The starting design is an 88-residue minibinder that lays two helices against its target, Cyclic-phosphate processing Receiver domain-containing protein.

Target sequence: MFPLLLWLDDLRDPKDFTDTDVFKKVIWAKTFSEALSALDGCSDNITHISLDNDLGEDKEGNDVLNFVEELLHSGELPNLREVYVHSHNPSAVDKMMLAKQSLSNYGVLLIQNKA

Starting binder: MSERVFRRFQLIVSEAERRFEDNVASYRRAVEAGDEGAADFARFQLEGSLRRKRRILARVEKRGDPAARELAERVRRLIERYEAVLAE

Computed backbone of the complex, before any changes:
Amino acid sequence: MFPLLLWLDDLRDPKDFTDTDVFKKVIWAKTFSEALSALDGCSDNITHISLDNDLGEDKEGNDVLNFVEELLHSGELPNLREVYVHSHNPSAVDKMMLAKQSLSNYGVLLIQNKA
Amino acid sequence: MSERVFRRFQLIVSEAERRFEDNVASYRRAVEAGDEGAADFARFQLEGSLRRKRRILARVEKRGDPAARELAERVRRLIERYEAVLAE
Repeated sequence: MFPLLLWLDDLRDPKDFTDTDVFKKVIWAKTFSEALSALDGCSDNITHISLDNDLGEDKEGNDVLNFVEELLHSGELPNLREVYVHSHNPSAVDKMMLAKQSLSNYGVLLIQNKA
Repeated sequence: MSERVFRRFQLIVSEAERRFEDNVASYRRAVEAGDEGAADFARFQLEGSLRRKRRILARVEKRGDPAARELAERVRRLIERYEAVLAE
């Protein structure tokens, strides 16, 4: 099983903000729709997800986080280990971090990681 | 299968239907550009999506109600579309 990161951010390149060398593959999704496509195509393989909240559109990273929770409840994402919240928006971080217990029920760590 | 899981499958299938053409266009552009890494990865994603739809179909087919039959038909059509693209 190789480490595969889904990085959701409409502006910031993951190479500039995290150590991408530890991942065999990094998917940079710039929109909600791109994140959902990656979750659909790579659900068996994604090991790490890192989320900004503000995406410059009506949907937010928190909406992706909610979708991830639903996928875990359905038995999907068998190899997901960690989810990071890398938003600089404190209210968004507080809201997203409310999912910490829910994710831990599936063995997934939710970690605040200011980028 | 719980009703919550069934509704989630409906959402997953609806999103896959909505994104299908854009995902295939991305794959075809990578092939046409000769970008082998991007084409291989786009194909990997399409194959993953197909496997997931086959798993969803198997679970949905176990329900016998009209909503489940309708969803199964949508998933079968979607599987055929993935298979056609991947056979190219």

All structures and outcomes here are computed predictions, plausible but not verified by measurement.

On binder helix 1, R4 and R8 pair with target E70, I12 rests on target F67 and L71, and E15, R19 and N23 lie along target S33, L36 and S37. On helix 2, F41 covers target strand residues K25 and I27, while F44 and Q45 meet target C42. Further along, binder R51, R52, K53 and R55 face the target's acidic D40, D44 and E76.

The way I read the prediction, R8A is a gain for binding. The helix 1 arginine forms a salt bridge with target E70 and leans on H73, whereas alanine only touches E70. A long side chain may fit this spot too poorly for the charge pair to compensate. This mutant becomes the running best.

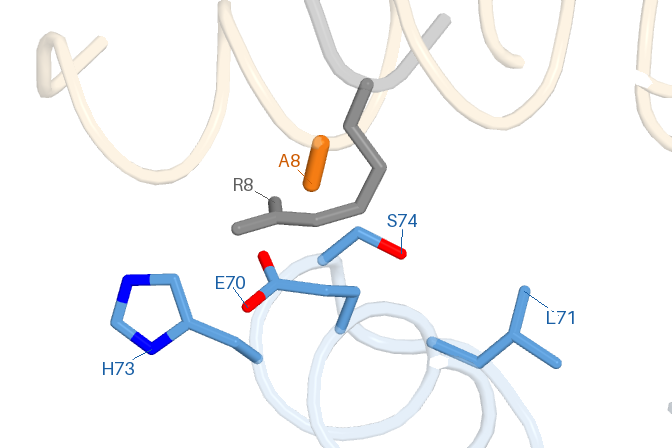
R8A beside target E70, L71, H73 and S74, with the old side chain gray, the new one orange and target residues blue. Throughout, dashed lines are the polar contacts of just the one model drawn; the description keeps to bonds found in a majority of the models.

Here is the call for N23W: predicted binding is down. Asparagine on helix 1 hydrogen-bonds to target S37, and tryptophan merely lies against it. Bulk seems a poor substitute for that polar match, and several contacts elsewhere fall away. N23 stays.

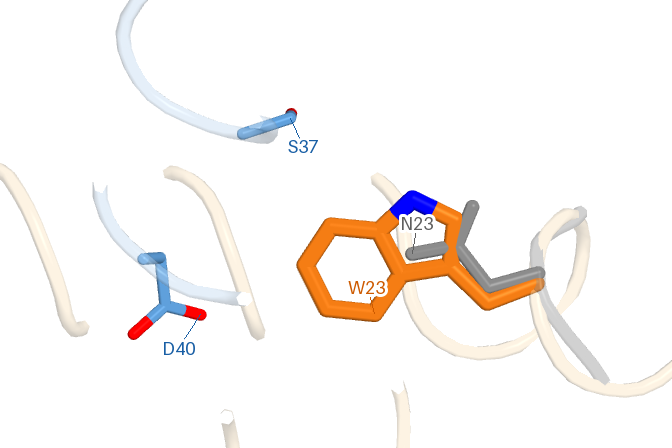
N23W near target S37 and D40, with the old binder laid onto the new pose.

R18K+R55G in the binder strengthens modelled binding to the target. Position 18 has no lasting target contact before or after, and glycine at 55 gives up helix 2 salt bridges to target D44 and E76. The contacts do not explain the gain, and neither mutation can be credited alone. Both carry forward.

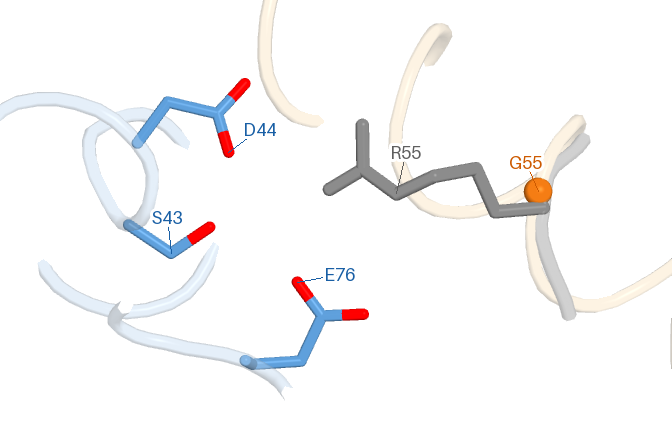
R55G near target S43, D44 and E76.

The model suggests that R52L leaves affinity for the target higher than before. Arginine hydrogen-bonds to target S43 and the D40 backbone and pairs with E76. Leucine instead nestles against D40 and E76, while on helix 1, A8 now reaches target F67. Despite the surrounding acids, this site appears to suit a compact hydrophobic side chain, which is cheaper to remove from water. L52 joins the running best.

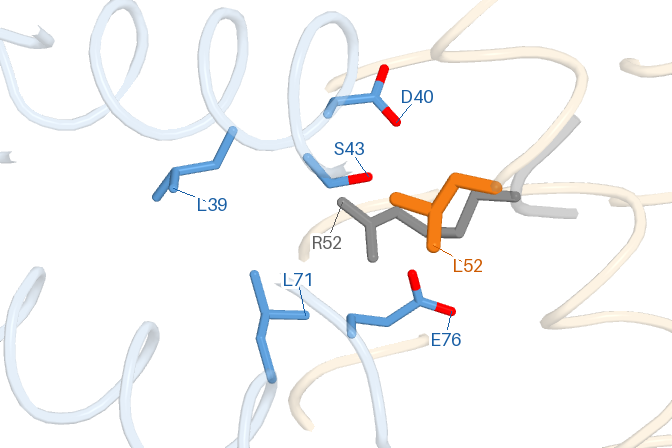
R52L among target L39, D40, S43, L71 and E76.

Checked in silico, R59L looks like a wash. The helix 2 arginine hydrogen-bonds to the backbone of target S74 and pairs with E76, while leucine only grazes S74. Those polar links apparently add little, perhaps because water competes for them. The running best is unchanged.

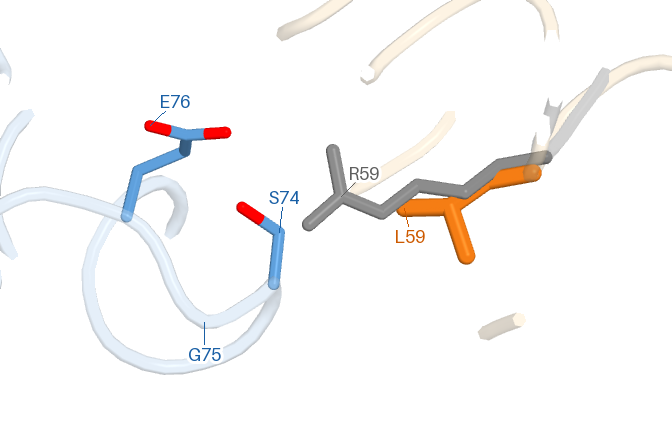
R59L beside target S74, G75 and E76.

As I see it, K18G is a non-event for predicted binding. Lysine scarcely reaches target S33 and glycine has no steady partner, so there is little interface to lose. K18 is kept.

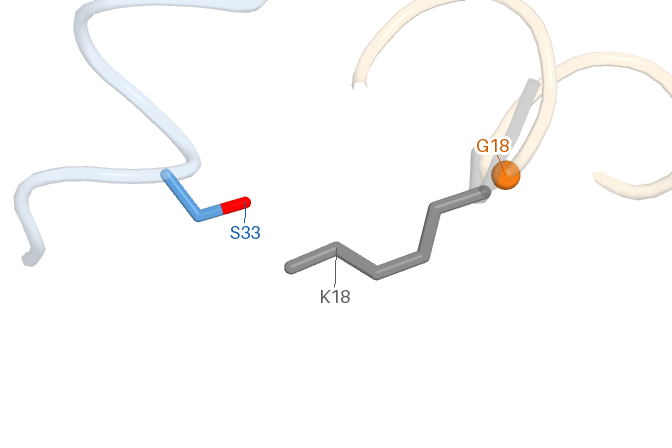
K18G near target S33.

The call for L11K+L52Y is that computed binding is sharply down. Binder L11 covers a hydrophobic patch formed by target F32, L36 and F67, of which lysine retains only F67. Tyrosine at 52 trades target D40 for L71, and binder R4 loses its salt bridge. A charge on the oily patch, a bulky ring at 52, or both could be responsible. Neither is kept.

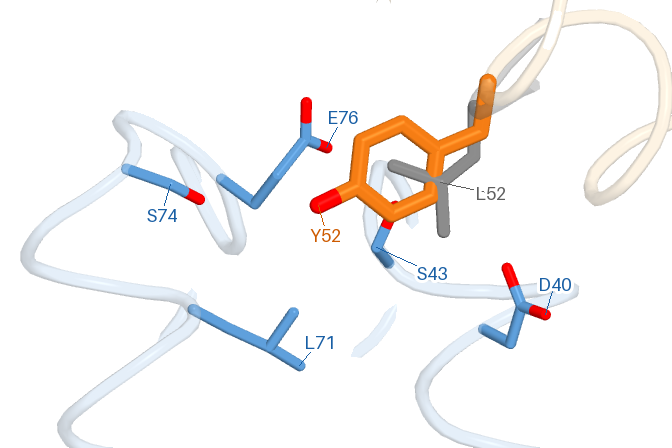
L52Y among target D40, S43, L71, S74 and E76.

I12F in the binder greatly weakens predicted binding. In the running best, isoleucine sits against target D40 and F67. Phenylalanine keeps both and adds L39 and L71, but further along helix 1, R19 loses its hold on target S37. The ring may be too large to let the helix settle, a reminder that more contacts need not mean a better fit. I12 stays.

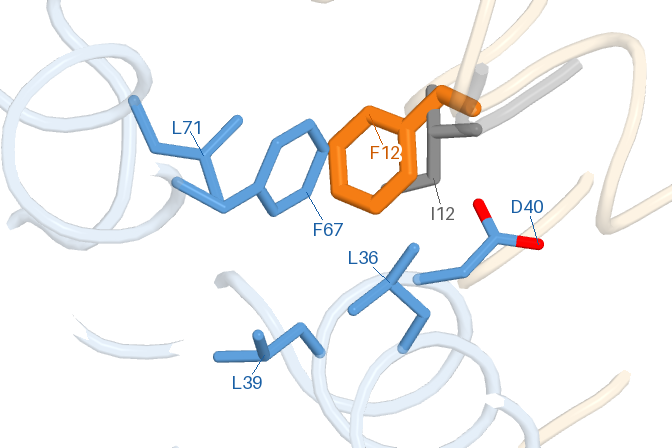
I12F among target L36, L39, D40, F67 and L71.

The model suggests that V5R+L52R leaves affinity far lower than before. Valine on helix 1 touches target H73 and S74, and arginine there keeps only S74. R52 forms salt bridges with target D40 and E76, yet binder A8 and L11 lose target F67 and F32, respectively. This agrees with the earlier preference for leucine at 52, though V5R may share the blame. The pair is dropped.

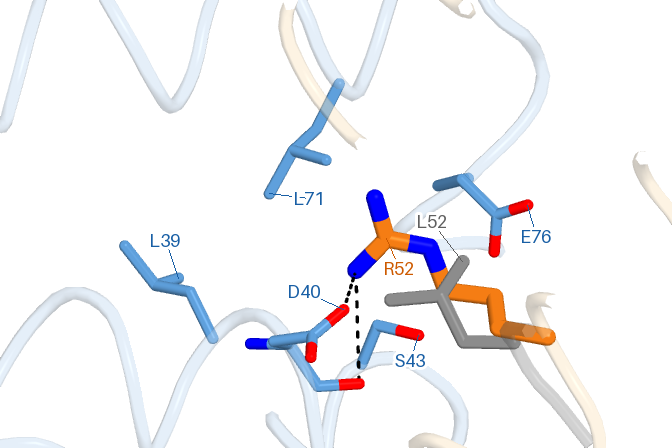
L52R among target L39, D40, S43, L71 and E76.

In silico, R59E comes out about even. Glutamate loses the links to target S74 and E76 and finds no replacement. Since both leucine and a reversed charge are tolerated, position 59 seems peripheral in this background. The running best keeps R59.

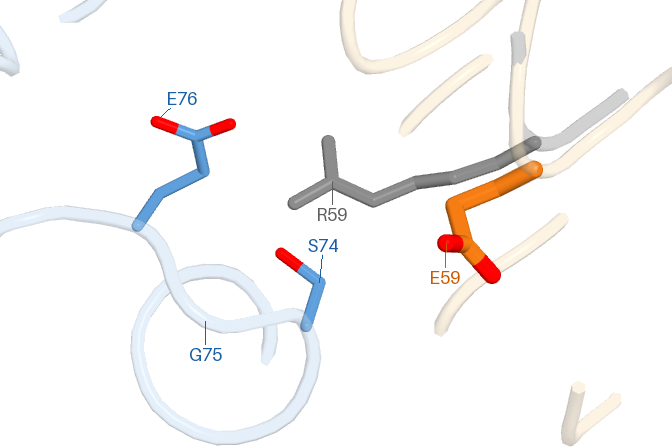
R59E beside target S74, G75 and E76.

I read E15Y as a loss for modelled binding. Glutamate hydrogen-bonds to target S33 and rests on L36. Tyrosine gives up that bond and contacts target F32 and L36, while binder L11 loses F32. The ring may be displacing a useful neighbor as well as removing a polar anchor. E15 stays.

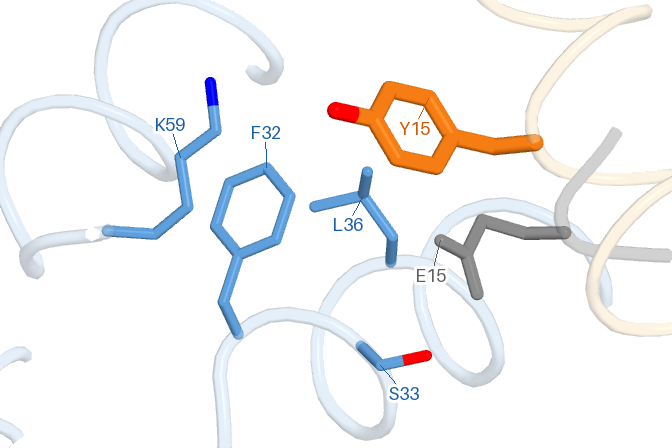
E15Y with the target's F32, S33, L36 and K59.

Here is the call for G55R+R59K: predicted binding is up. Restored R55 bridges to target D44 and E76, and K59 keeps arginine's links to target S74 and E76. Charge pairing and the replacement of a helix-loosening glycine are plausible benefits. However, an earlier pair improved while removing R55, so its own contribution is unresolved. Both mutations enter the running best.

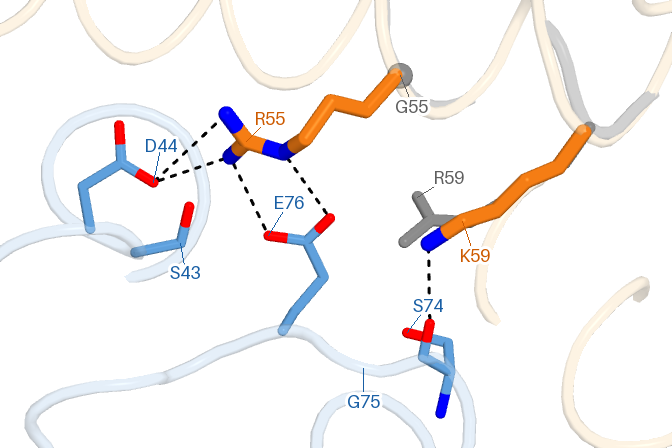
G55R+R59K near target S43, D44, S74, G75 and E76.

A8V+R19N in the binder leaves computed binding about as it is. Valine keeps alanine's contacts with target F67 and E70 and adds L71. Asparagine only skims target S33 and S37, where arginine rests firmly on S37, and binder E15 loses some packing. The two mutations could be individually neutral or could cancel. Neither carries forward.

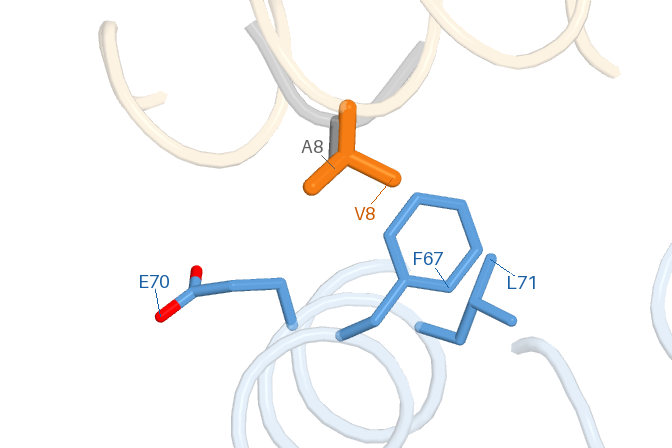
A8V beside target F67, E70 and L71.

According to the model, R4H+L52H leaves affinity lower than before. H4 still touches target E70 but lacks arginine's salt bridge. H52 hydrogen-bonds to target D40 and lies against S43 and E76, replacing leucine's nonpolar contact with D40. The lost charge pair or the polar ring could each be costly, and the mutant is set aside.

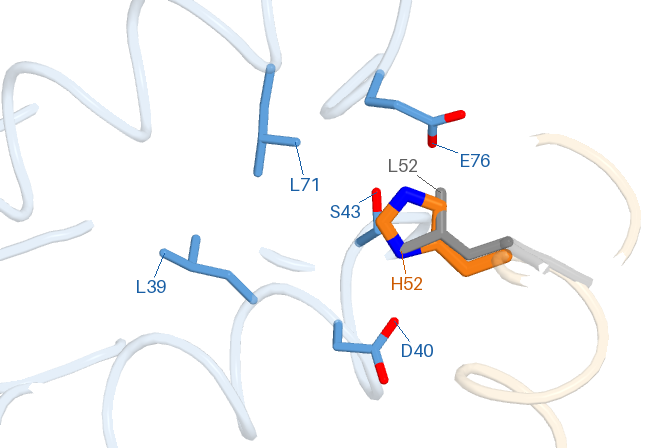
L52H among target L39, D40, S43, L71 and E76.

Checked in silico, Q45V looks like a draw. Glutamine on helix 2 lies against target C42, while the shorter valine just brushes target G41 and C42. That contact seems to carry little weight. Q45 remains.

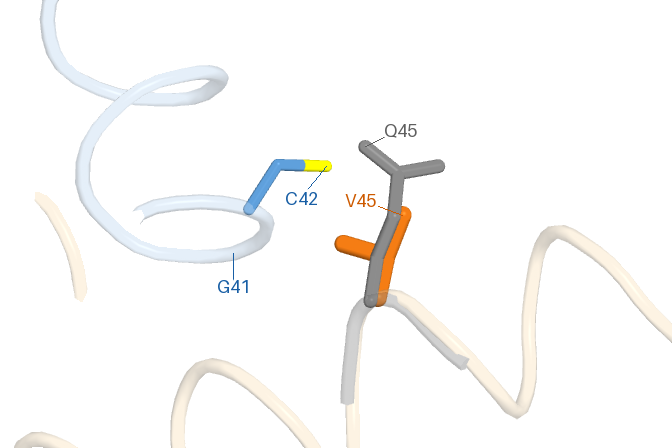
Q45V beside target G41 and C42.

The way I see it, L11A+L52R is a large loss for predicted binding. Alanine abandons target F32 and L36 and hardly reaches F67, and binder A8 loses its packing too. R52 makes salt bridges to target D40 and E76 and hydrogen bonds nearby, but these do not rescue the design. Losing either leucine could explain the drop, and the running best keeps both.

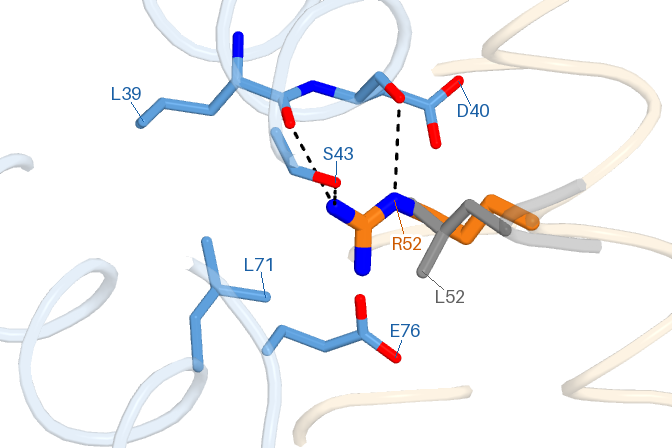
L52R with target L39, D40, S43, L71 and E76.

For A8E+E15P, the call is that modelled binding is far down. E8 leaves target F67 and hydrogen-bonds to H73, placing a negative charge beside target E70, which loses its salt bridge to binder R4. Proline at 15 forfeits the bond to target S33 and, lacking a backbone NH, may distort helix 1. The effects cannot be separated, and both mutations are discarded.

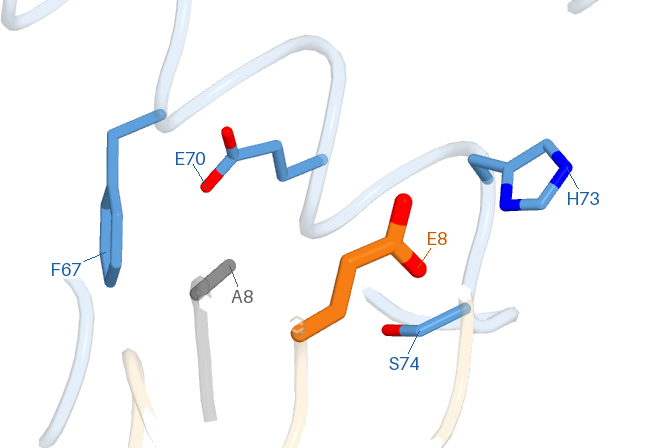
A8E beside target F67, E70, H73 and S74.

V5Y+L52N in the binder is predicted to weaken binding severely. Tyrosine keeps valine's contacts with target H73 and S74 and adds a hydrogen bond to the S74 backbone, but binder A8 comes away from target F67 and E70. Asparagine at 52 makes only glancing contact where leucine sits against target D40 and E76. Crowding at 5 and lost packing at 52 are both candidate causes. Neither mutation is kept.

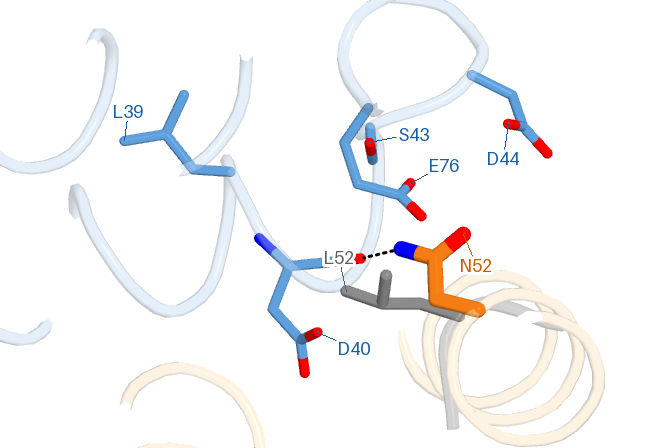
L52N among target L39, D40, S43, D44 and E76.

The model suggests that F41T+R55H leaves affinity lower. Threonine cannot cover target K25 and I27 as the phenyl ring does. H55 exchanges salt bridges with target D44 and E76 for hydrogen bonds to E76 and the S74 backbone, and neighboring charge pairs rearrange. Either change could account for the loss, and the running best stands.

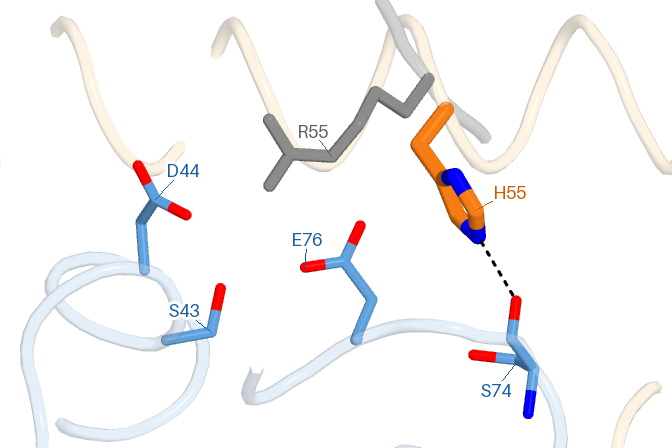
R55H near target S43, D44, S74 and E76.

The best design overall is the one reached with G55R+R59K. It differs from the start by R8A+R18K+R52L+R59K, ranks far above it, and has a confidently predicted interface.

Final binder: MSERVFRAFQLIVSEAEKRFEDNVASYRRAVEAGDEGAADFARFQLEGSLRLKRRILAKVEKRGDPAARELAERVRRLIERYEAVLAE

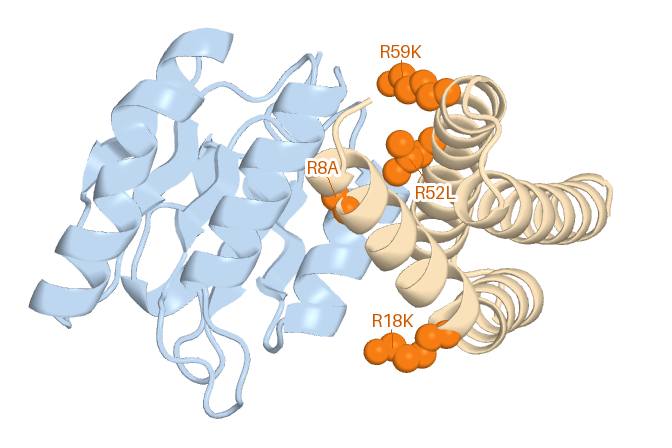
The final complex, with the target pale blue, the binder pale orange and side chains that differ from the start as orange spheres.

On binder helix 1, the predictions favor modest hydrophobic side chains around target F32, L36 and F67: a small residue at 8, isoleucine rather than phenylalanine at 12, and probably leucine at 11, which is changed only in pairs. Polar partners flank them, with E15 facing target S33, N23 near target S37 and, less certainly, R4 paired with target E70.

On helix 2, they favor leucine at 52, which beats arginine directly, while every pair that replaces it fares worse. The best design also keeps F41 on the target's strand and basic residues at 51, 53 and 55 facing target D40, D44 and E76, although no mutant isolates their worth. Binder positions 18, 45 and 59 look tolerant. The predictions argue against large aromatics at 12, 15 and 23 and, on paired evidence only, against bulk at 5, an acid at 8, a charged or shortened side chain at 11, and proline at 15.